User: The target is a DUF4145 domain-containing protein from Paenibacillus.

Target sequence: MSKFYLVEFMENSDDYYEGILYISPGSNRRKPIKGIESYPEFNKGLVRAYNSTINVFNLGEWTATSILCRRLLEGITKSILPETEQYRPLARQLEILPNKVDLDKPILTLAHAIRIGGNLGAHFDLEKEPNYETSKYMVDLLEYLIEYLFILPHRIKELNEHIENLKNEKIDSNP

Starting minibinder sequence: ESAFDRLRRDRKKTAKELIKMLAVIIKYFEENGLFESEEEKEELKKELKEAAEEYGVKLDVDIN

All structures and outcomes here are model predictions, not experimental results.

For the first trial, if I26Q goes into the binder's first helix, is the complex more or less stable?

Advisor: Less stable, by prediction. Glutamine puts a polar amide in place of a hydrophobic side chain, but neither version can be placed reliably on the target, so contacts don't explain the loss. The starting design remains the current lead.

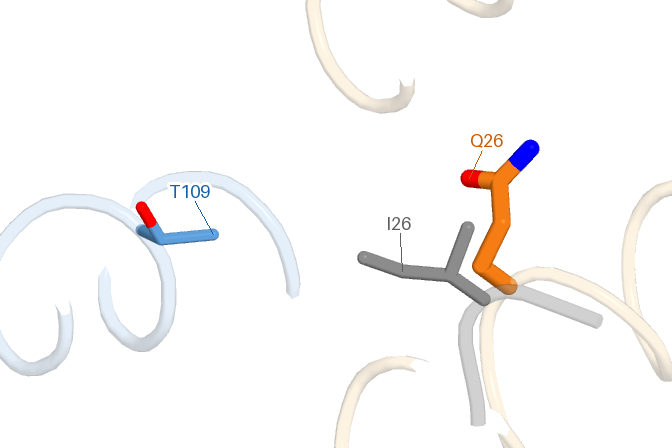
I26Q with target T109, showing the old side chain in gray, the new one in orange and the target residue in blue. Dashes in these pictures mark polar contacts in a single prediction; the description keeps to bonds found in a majority of the models.

User: Does F4T, early in the same helix, leave binding intact?

Advisor: Yes, predicted binding is essentially untouched. The original phenylalanine has no dependable placement, while the smaller threonine only grazes target L159, N160 and I163. The edit is not kept.

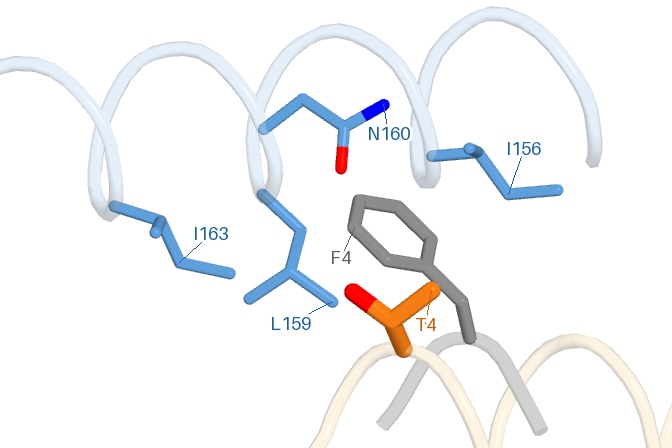
F4T with target I156, L159, N160 and I163.

User: Is the E50W variant, altered in the second helix, a stronger or weaker binder than the current lead?

Advisor: Neither; it is predicted to bind equivalently. Trading an acid for a large aromatic ring leaves the binding arrangement unresolved, and the binder keeps E50.

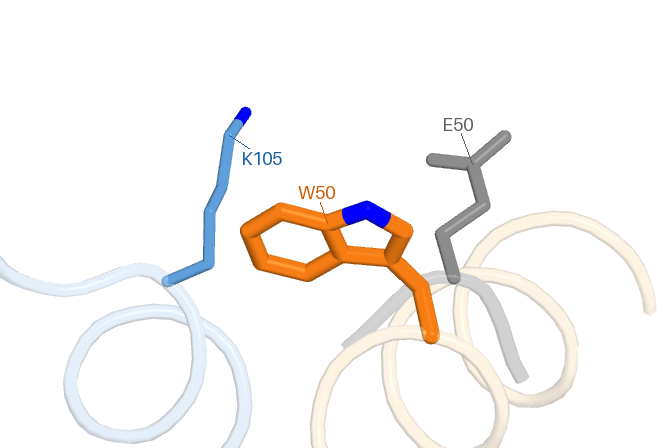
E50W with target K105.

User: Is L22W, in the first helix, bad news for binding?

Advisor: Yes, the prediction is worse, so L22 stays. Tryptophan may be too bulky here, though with neither version settling convincingly on the target, that is a guess.

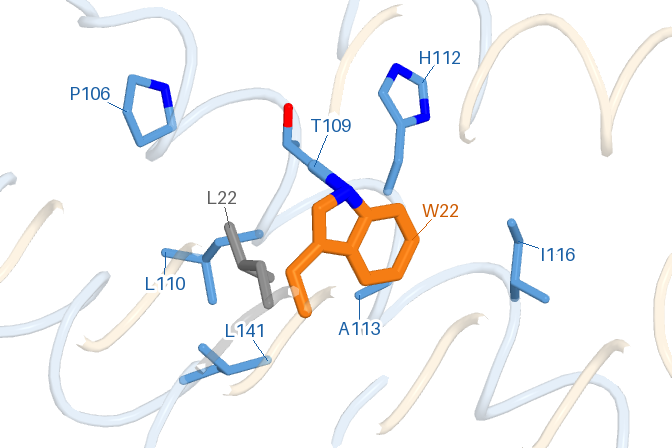
L22W with target P106, T109, L110, A113 and L141.

User: Would G33E, in the loop between the binder's helices, raise or lower binding?

Advisor: Neither; it is expected to leave binding unchanged. Glutamate adds charge and restricts the backbone more than glycine, but the binder's placement remains uncertain. G33 stays.

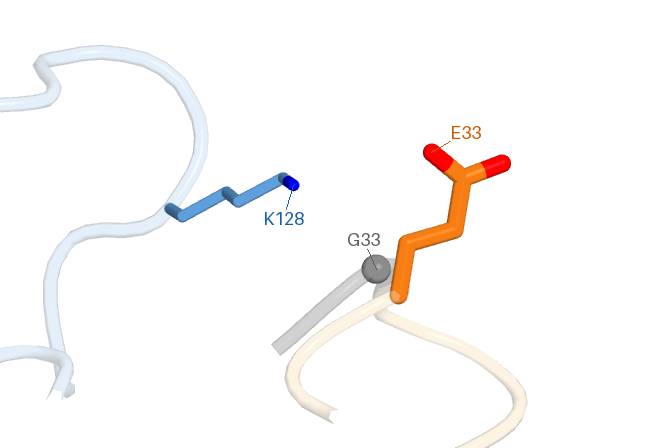
G33E with target K128.

User: With A15N in the first helix, is the complex more or less stable?

Advisor: More stable, by prediction. The binder now takes a defined position, where its N15 hydrogen-bonds to target D104 and Y144 and rests against D104 and P106. An amide can both donate and accept hydrogen bonds, which alanine's methyl group cannot, so it plausibly anchors the helix. This variant becomes the current lead.

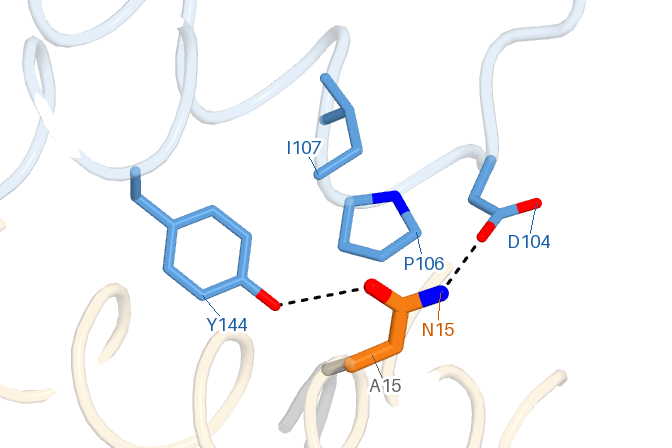
A15N with target D104, P106, I107 and Y144.

User: Does L48F, in the second helix, leave binding intact?

Advisor: Yes, computed binding is about the same. Binder L48 has no consistent target contact, and phenylalanine only brushes target T109. Elsewhere, binder Y28 gains contact with target T134, and binder F29 with target A113 and I116, without a clear benefit. L48 stays.

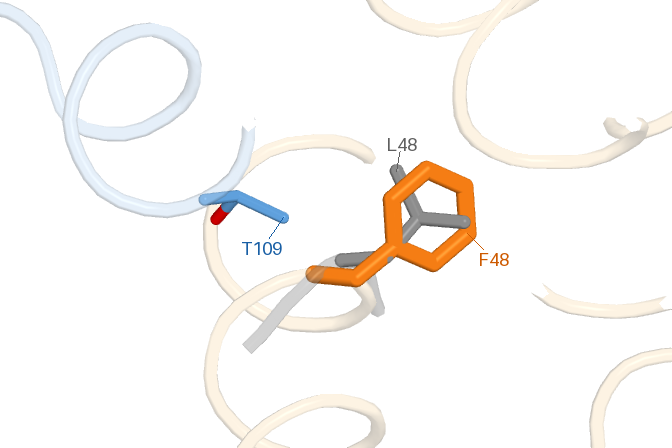
L48F with target T109.

User: Which describes L48Q better: a stronger binder than the current lead, or a weaker one?

Advisor: A weaker one, as modelled, and the binder loses its defined placement. Since leucine has no lasting target contact and phenylalanine is tolerated, a hydrophobic residue here may support the binder's own fold in a way polar glutamine cannot. The edit is dropped.

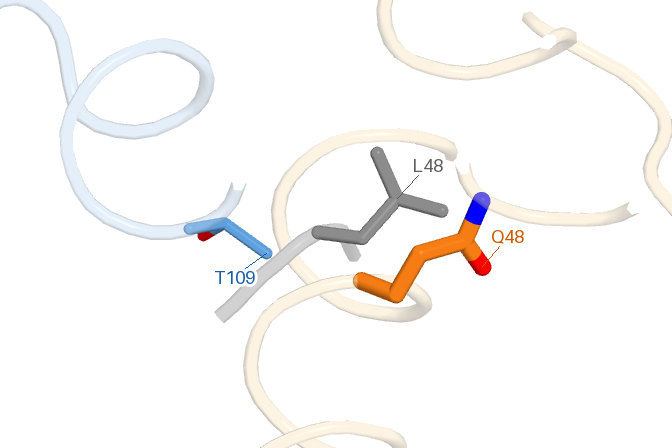
L48Q with target T109.

User: Is A51W, further along the second helix, bad news for binding?

Advisor: Yes, predicted binding falls. Binder A51 sits against target K105, whereas the tryptophan variant has no reliable docking position. A gap that suits a methyl group may have no room for a double ring. A51 stays.

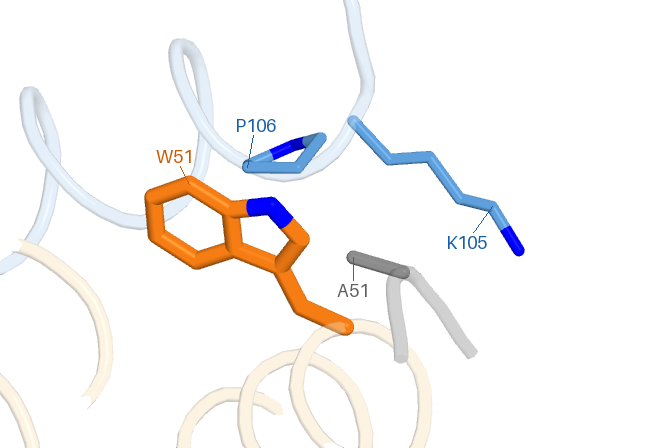
A51W with target K105 and P106.

User: Relative to the current lead, would I19F in the first helix raise or lower binding?

Advisor: It is expected to lower it. Binder I19 lies against target P106, and with phenylalanine the whole arrangement becomes uncertain. Both side chains are hydrophobic, which suggests that size or shape is the problem. I19 stays.

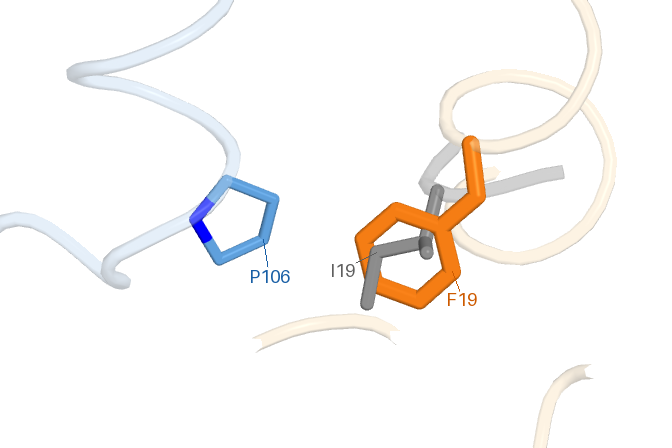
I19F with target P106.

User: If E36K goes into the binder's loop, is the complex more or less stable?

Advisor: More stable, in the prediction. Glutamate touches target N119 and hydrogen-bonds to H123; lysine gives up that bond and only skims N119 and L120. Meanwhile, binder Y28 gains contact with target T134, and binder E40 with target I116. Lysine's own contacts don't explain the gain, so the charge reversal may help neighboring residues settle. E36K joins the current lead.

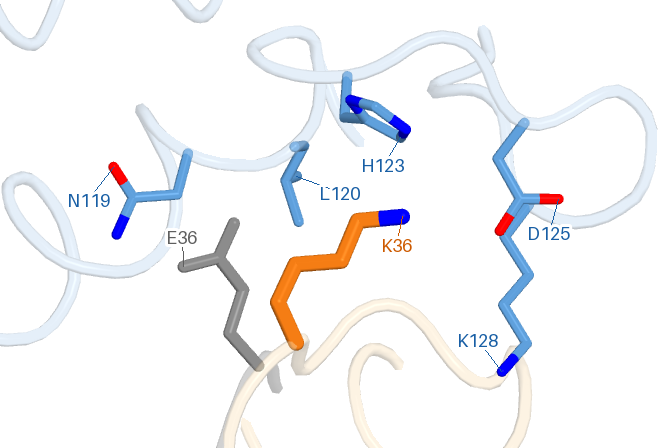
E36K with target N119, L120, H123, D125 and K128.

User: Does L34V, also in the loop, leave binding intact?

Advisor: Yes, and it improves predicted binding. Leucine contacts target L120 and T134. Valine lies against target I116 and L120, and a backbone hydrogen bond links it to N119. Binder F29 also gains contact with target A113. The shorter side chain may let the loop sit closer while still covering hydrophobic surface. L34V is carried forward.

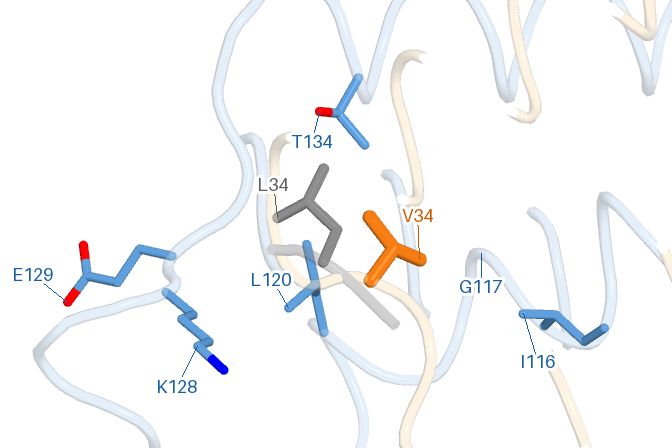
L34V with target I116, G117, L120 and T134.

User: Does L7Y, in the first helix, make a stronger or weaker binder?

Advisor: Neither; modelled binding is equivalent. Leucine just reaches target I156 and L159, while the larger tyrosine makes fuller contact with L152 and I156. Filling more of this hydrophobic patch brings no evident advantage, so L7 stays.

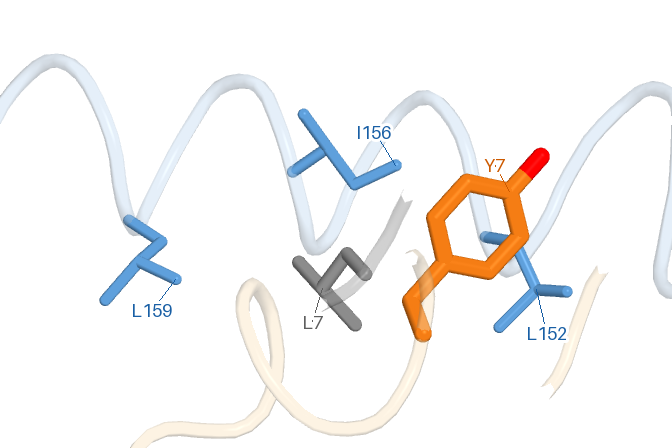
L7Y with target L152, I156 and L159.

User: Is M21K, in the same helix, bad news for binding?

Advisor: No, the prediction is good news. Methionine only grazes target L141, whereas lysine forms a salt bridge with target D140. It also comes close to the positive charge of target K136, but the attraction apparently outweighs that repulsion. M21K enters the current lead.

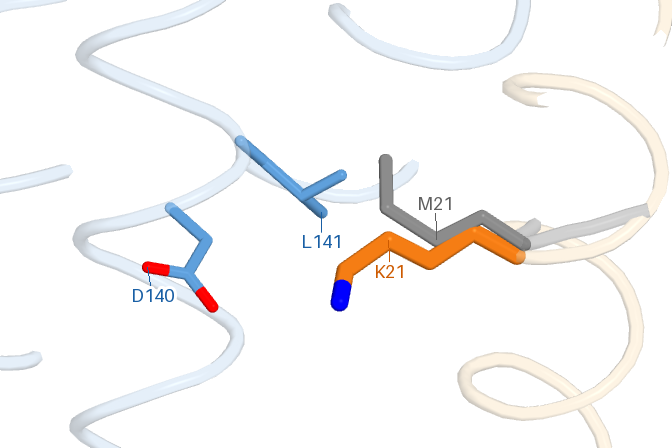
M21K with target D140 and L141.

User: Would L18E, about one helical turn earlier, raise or lower binding?

Advisor: Neither; predicted binding is about level. Leucine contacts target P106, L110 and Y144, while glutamate lies against L141 and Y144. Binder N15 regains a hydrogen bond to target Y144, and binder K21 and V24 pick up target Y137. In exchange, binder R11 loses its salt bridge to target D102, and N15 its packing against target D104 and P106. These shifts may cancel out, and the edit is not kept.

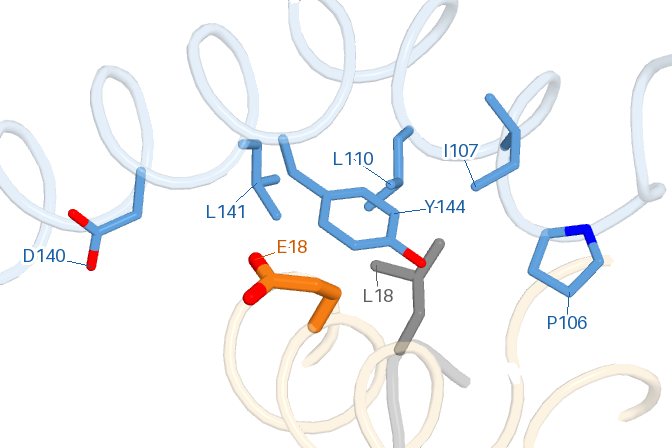
L18E with target P106, L110, L141 and Y144.

User: With L18F instead, is the complex more or less stable?

Advisor: More stable, as computed. Phenylalanine keeps contact with target Y144 and trades P106 and L110 for D140 and L141. Binder N15 again hydrogen-bonds to target Y144, and binder K21 meets target Y137. Binder R11 takes over from N15 in packing against target D104, while losing its bonds to target D102 and Y148. Glutamate shifts contacts similarly without a gain, so the aromatic ring probably covers target L141 and Y144 better. L18F is kept.

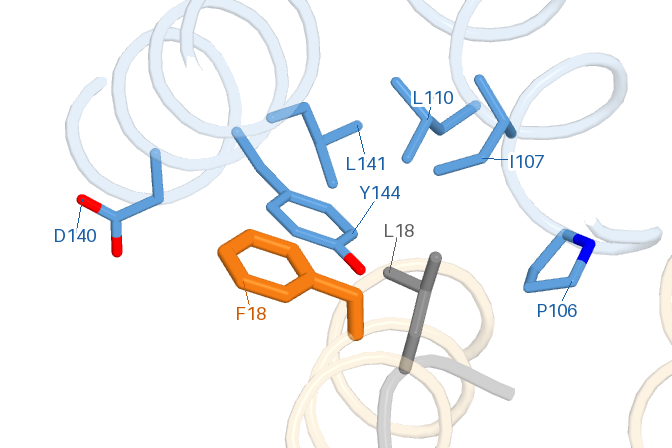
L18F with target P106, L110, D140, L141 and Y144.

User: Does Y28E, late in the first helix, leave binding intact?

Advisor: No, it severely impairs predicted binding. Tyrosine nestles against target L120, P130 and T134 and hydrogen-bonds to the backbone of K128. Glutamate scarcely reaches target N131 and T134. Binder R11 also loses its packing with target D104, and binder K21 with target Y137. The ring and hydroxyl seem to provide an anchor that a shorter, charged side chain cannot. Y28 stays.

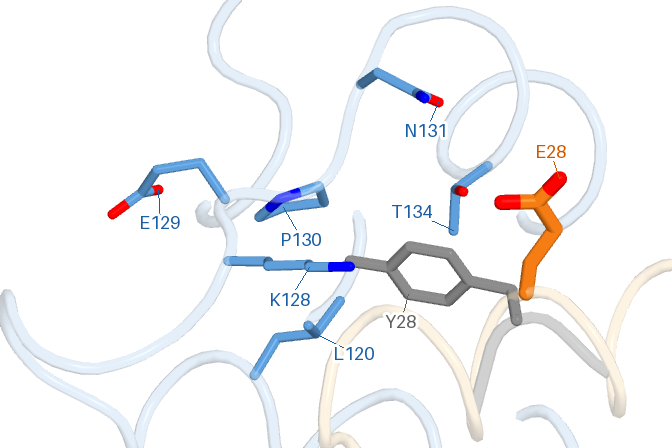
Y28E with target L120, K128, P130, N131 and T134.

User: Is the I25L variant, in the same helix, stronger or weaker than the current lead?

Advisor: Neither; it is predicted to bind about equally. Both isomers contact target Y137, M138 and L141, and leucine adds T134. Binder Y28 moves its hydrogen bond from the backbone of target K128 to that of E129 and loses P130, while binder E54 gains target K105. Either hydrophobic shape appears to fit, and I25 stays.

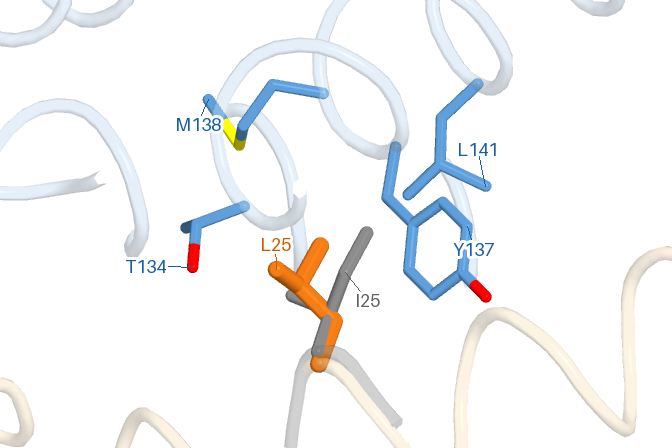
I25L with target T134, Y137, M138 and L141.

User: Would F4L raise or lower binding?

Advisor: Neither, by prediction. Binder F4 now rests against target L159, N160 and I163, and leucine covers I156, L159 and I163. This patch seems not to require an aromatic ring, consistent with the earlier threonine result. F4 stays.

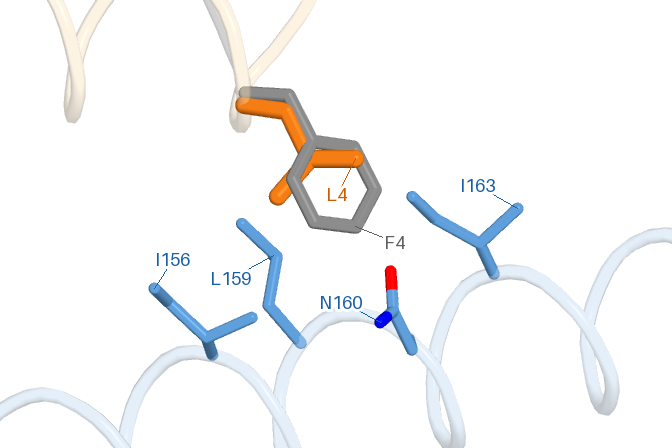
F4L with target I156, L159, N160 and I163.

User: Which design is best overall?

Advisor: The one carrying A15N+L18F+M21K+L34V+E36K. It is predicted to bind far better than the starting design, with a confidently modelled interface.

Final sequence: ESAFDRLRRDRKKTNKEFIKKLAVIIKYFEENGVFKSEEEKEELKKELKEAAEEYGVKLDVDIN

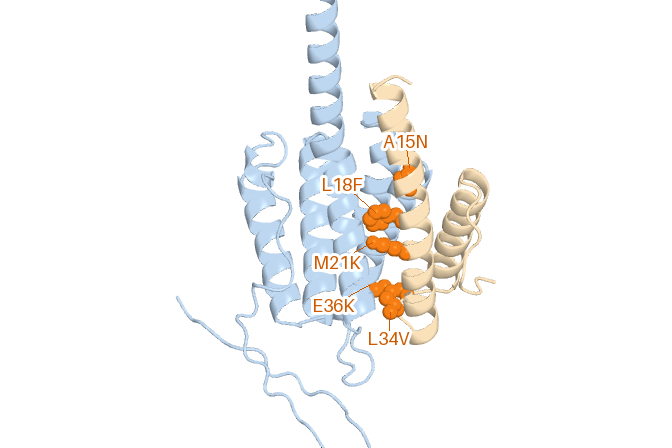
The final complex, with the target in pale blue, the binder in pale orange and side chains that differ from the start as orange spheres.

User: What does this target want from a binder?

Advisor: The predictions favor a long helix that combines a hydrophobic face with well-placed polar groups. On the binder, that means an aromatic ring at 18 against target L141 and Y144, and tyrosine at 28 against target L120, P130 and T134. Between them lie aliphatic side chains: binder I19 on target P106, binder L22 on target T109, L110 and L141, and isoleucine or leucine at 25 on target Y137, M138 and L141. The favored polar partners are asparagine at 15 for target D104 and Y144, and lysine at 21 for target D140.

In the binder's loop, the predictions prefer compact valine at 34 and, for less clear reasons, lysine at 36. Binder F29, V34, F35 and L44 gather around target I116. The final model also has salt bridges from binder R11, E40 and E50 to target D104, R115 and K105 respectively, though no trial isolates their value in that interface.

The predictions argue against larger aromatic residues at binder positions 19, 22 and 51, polar glutamine at 48 and, above all, glutamate in place of Y28. The edits at 4 and 7 change little, and extra contacts alone do not guarantee better predicted binding.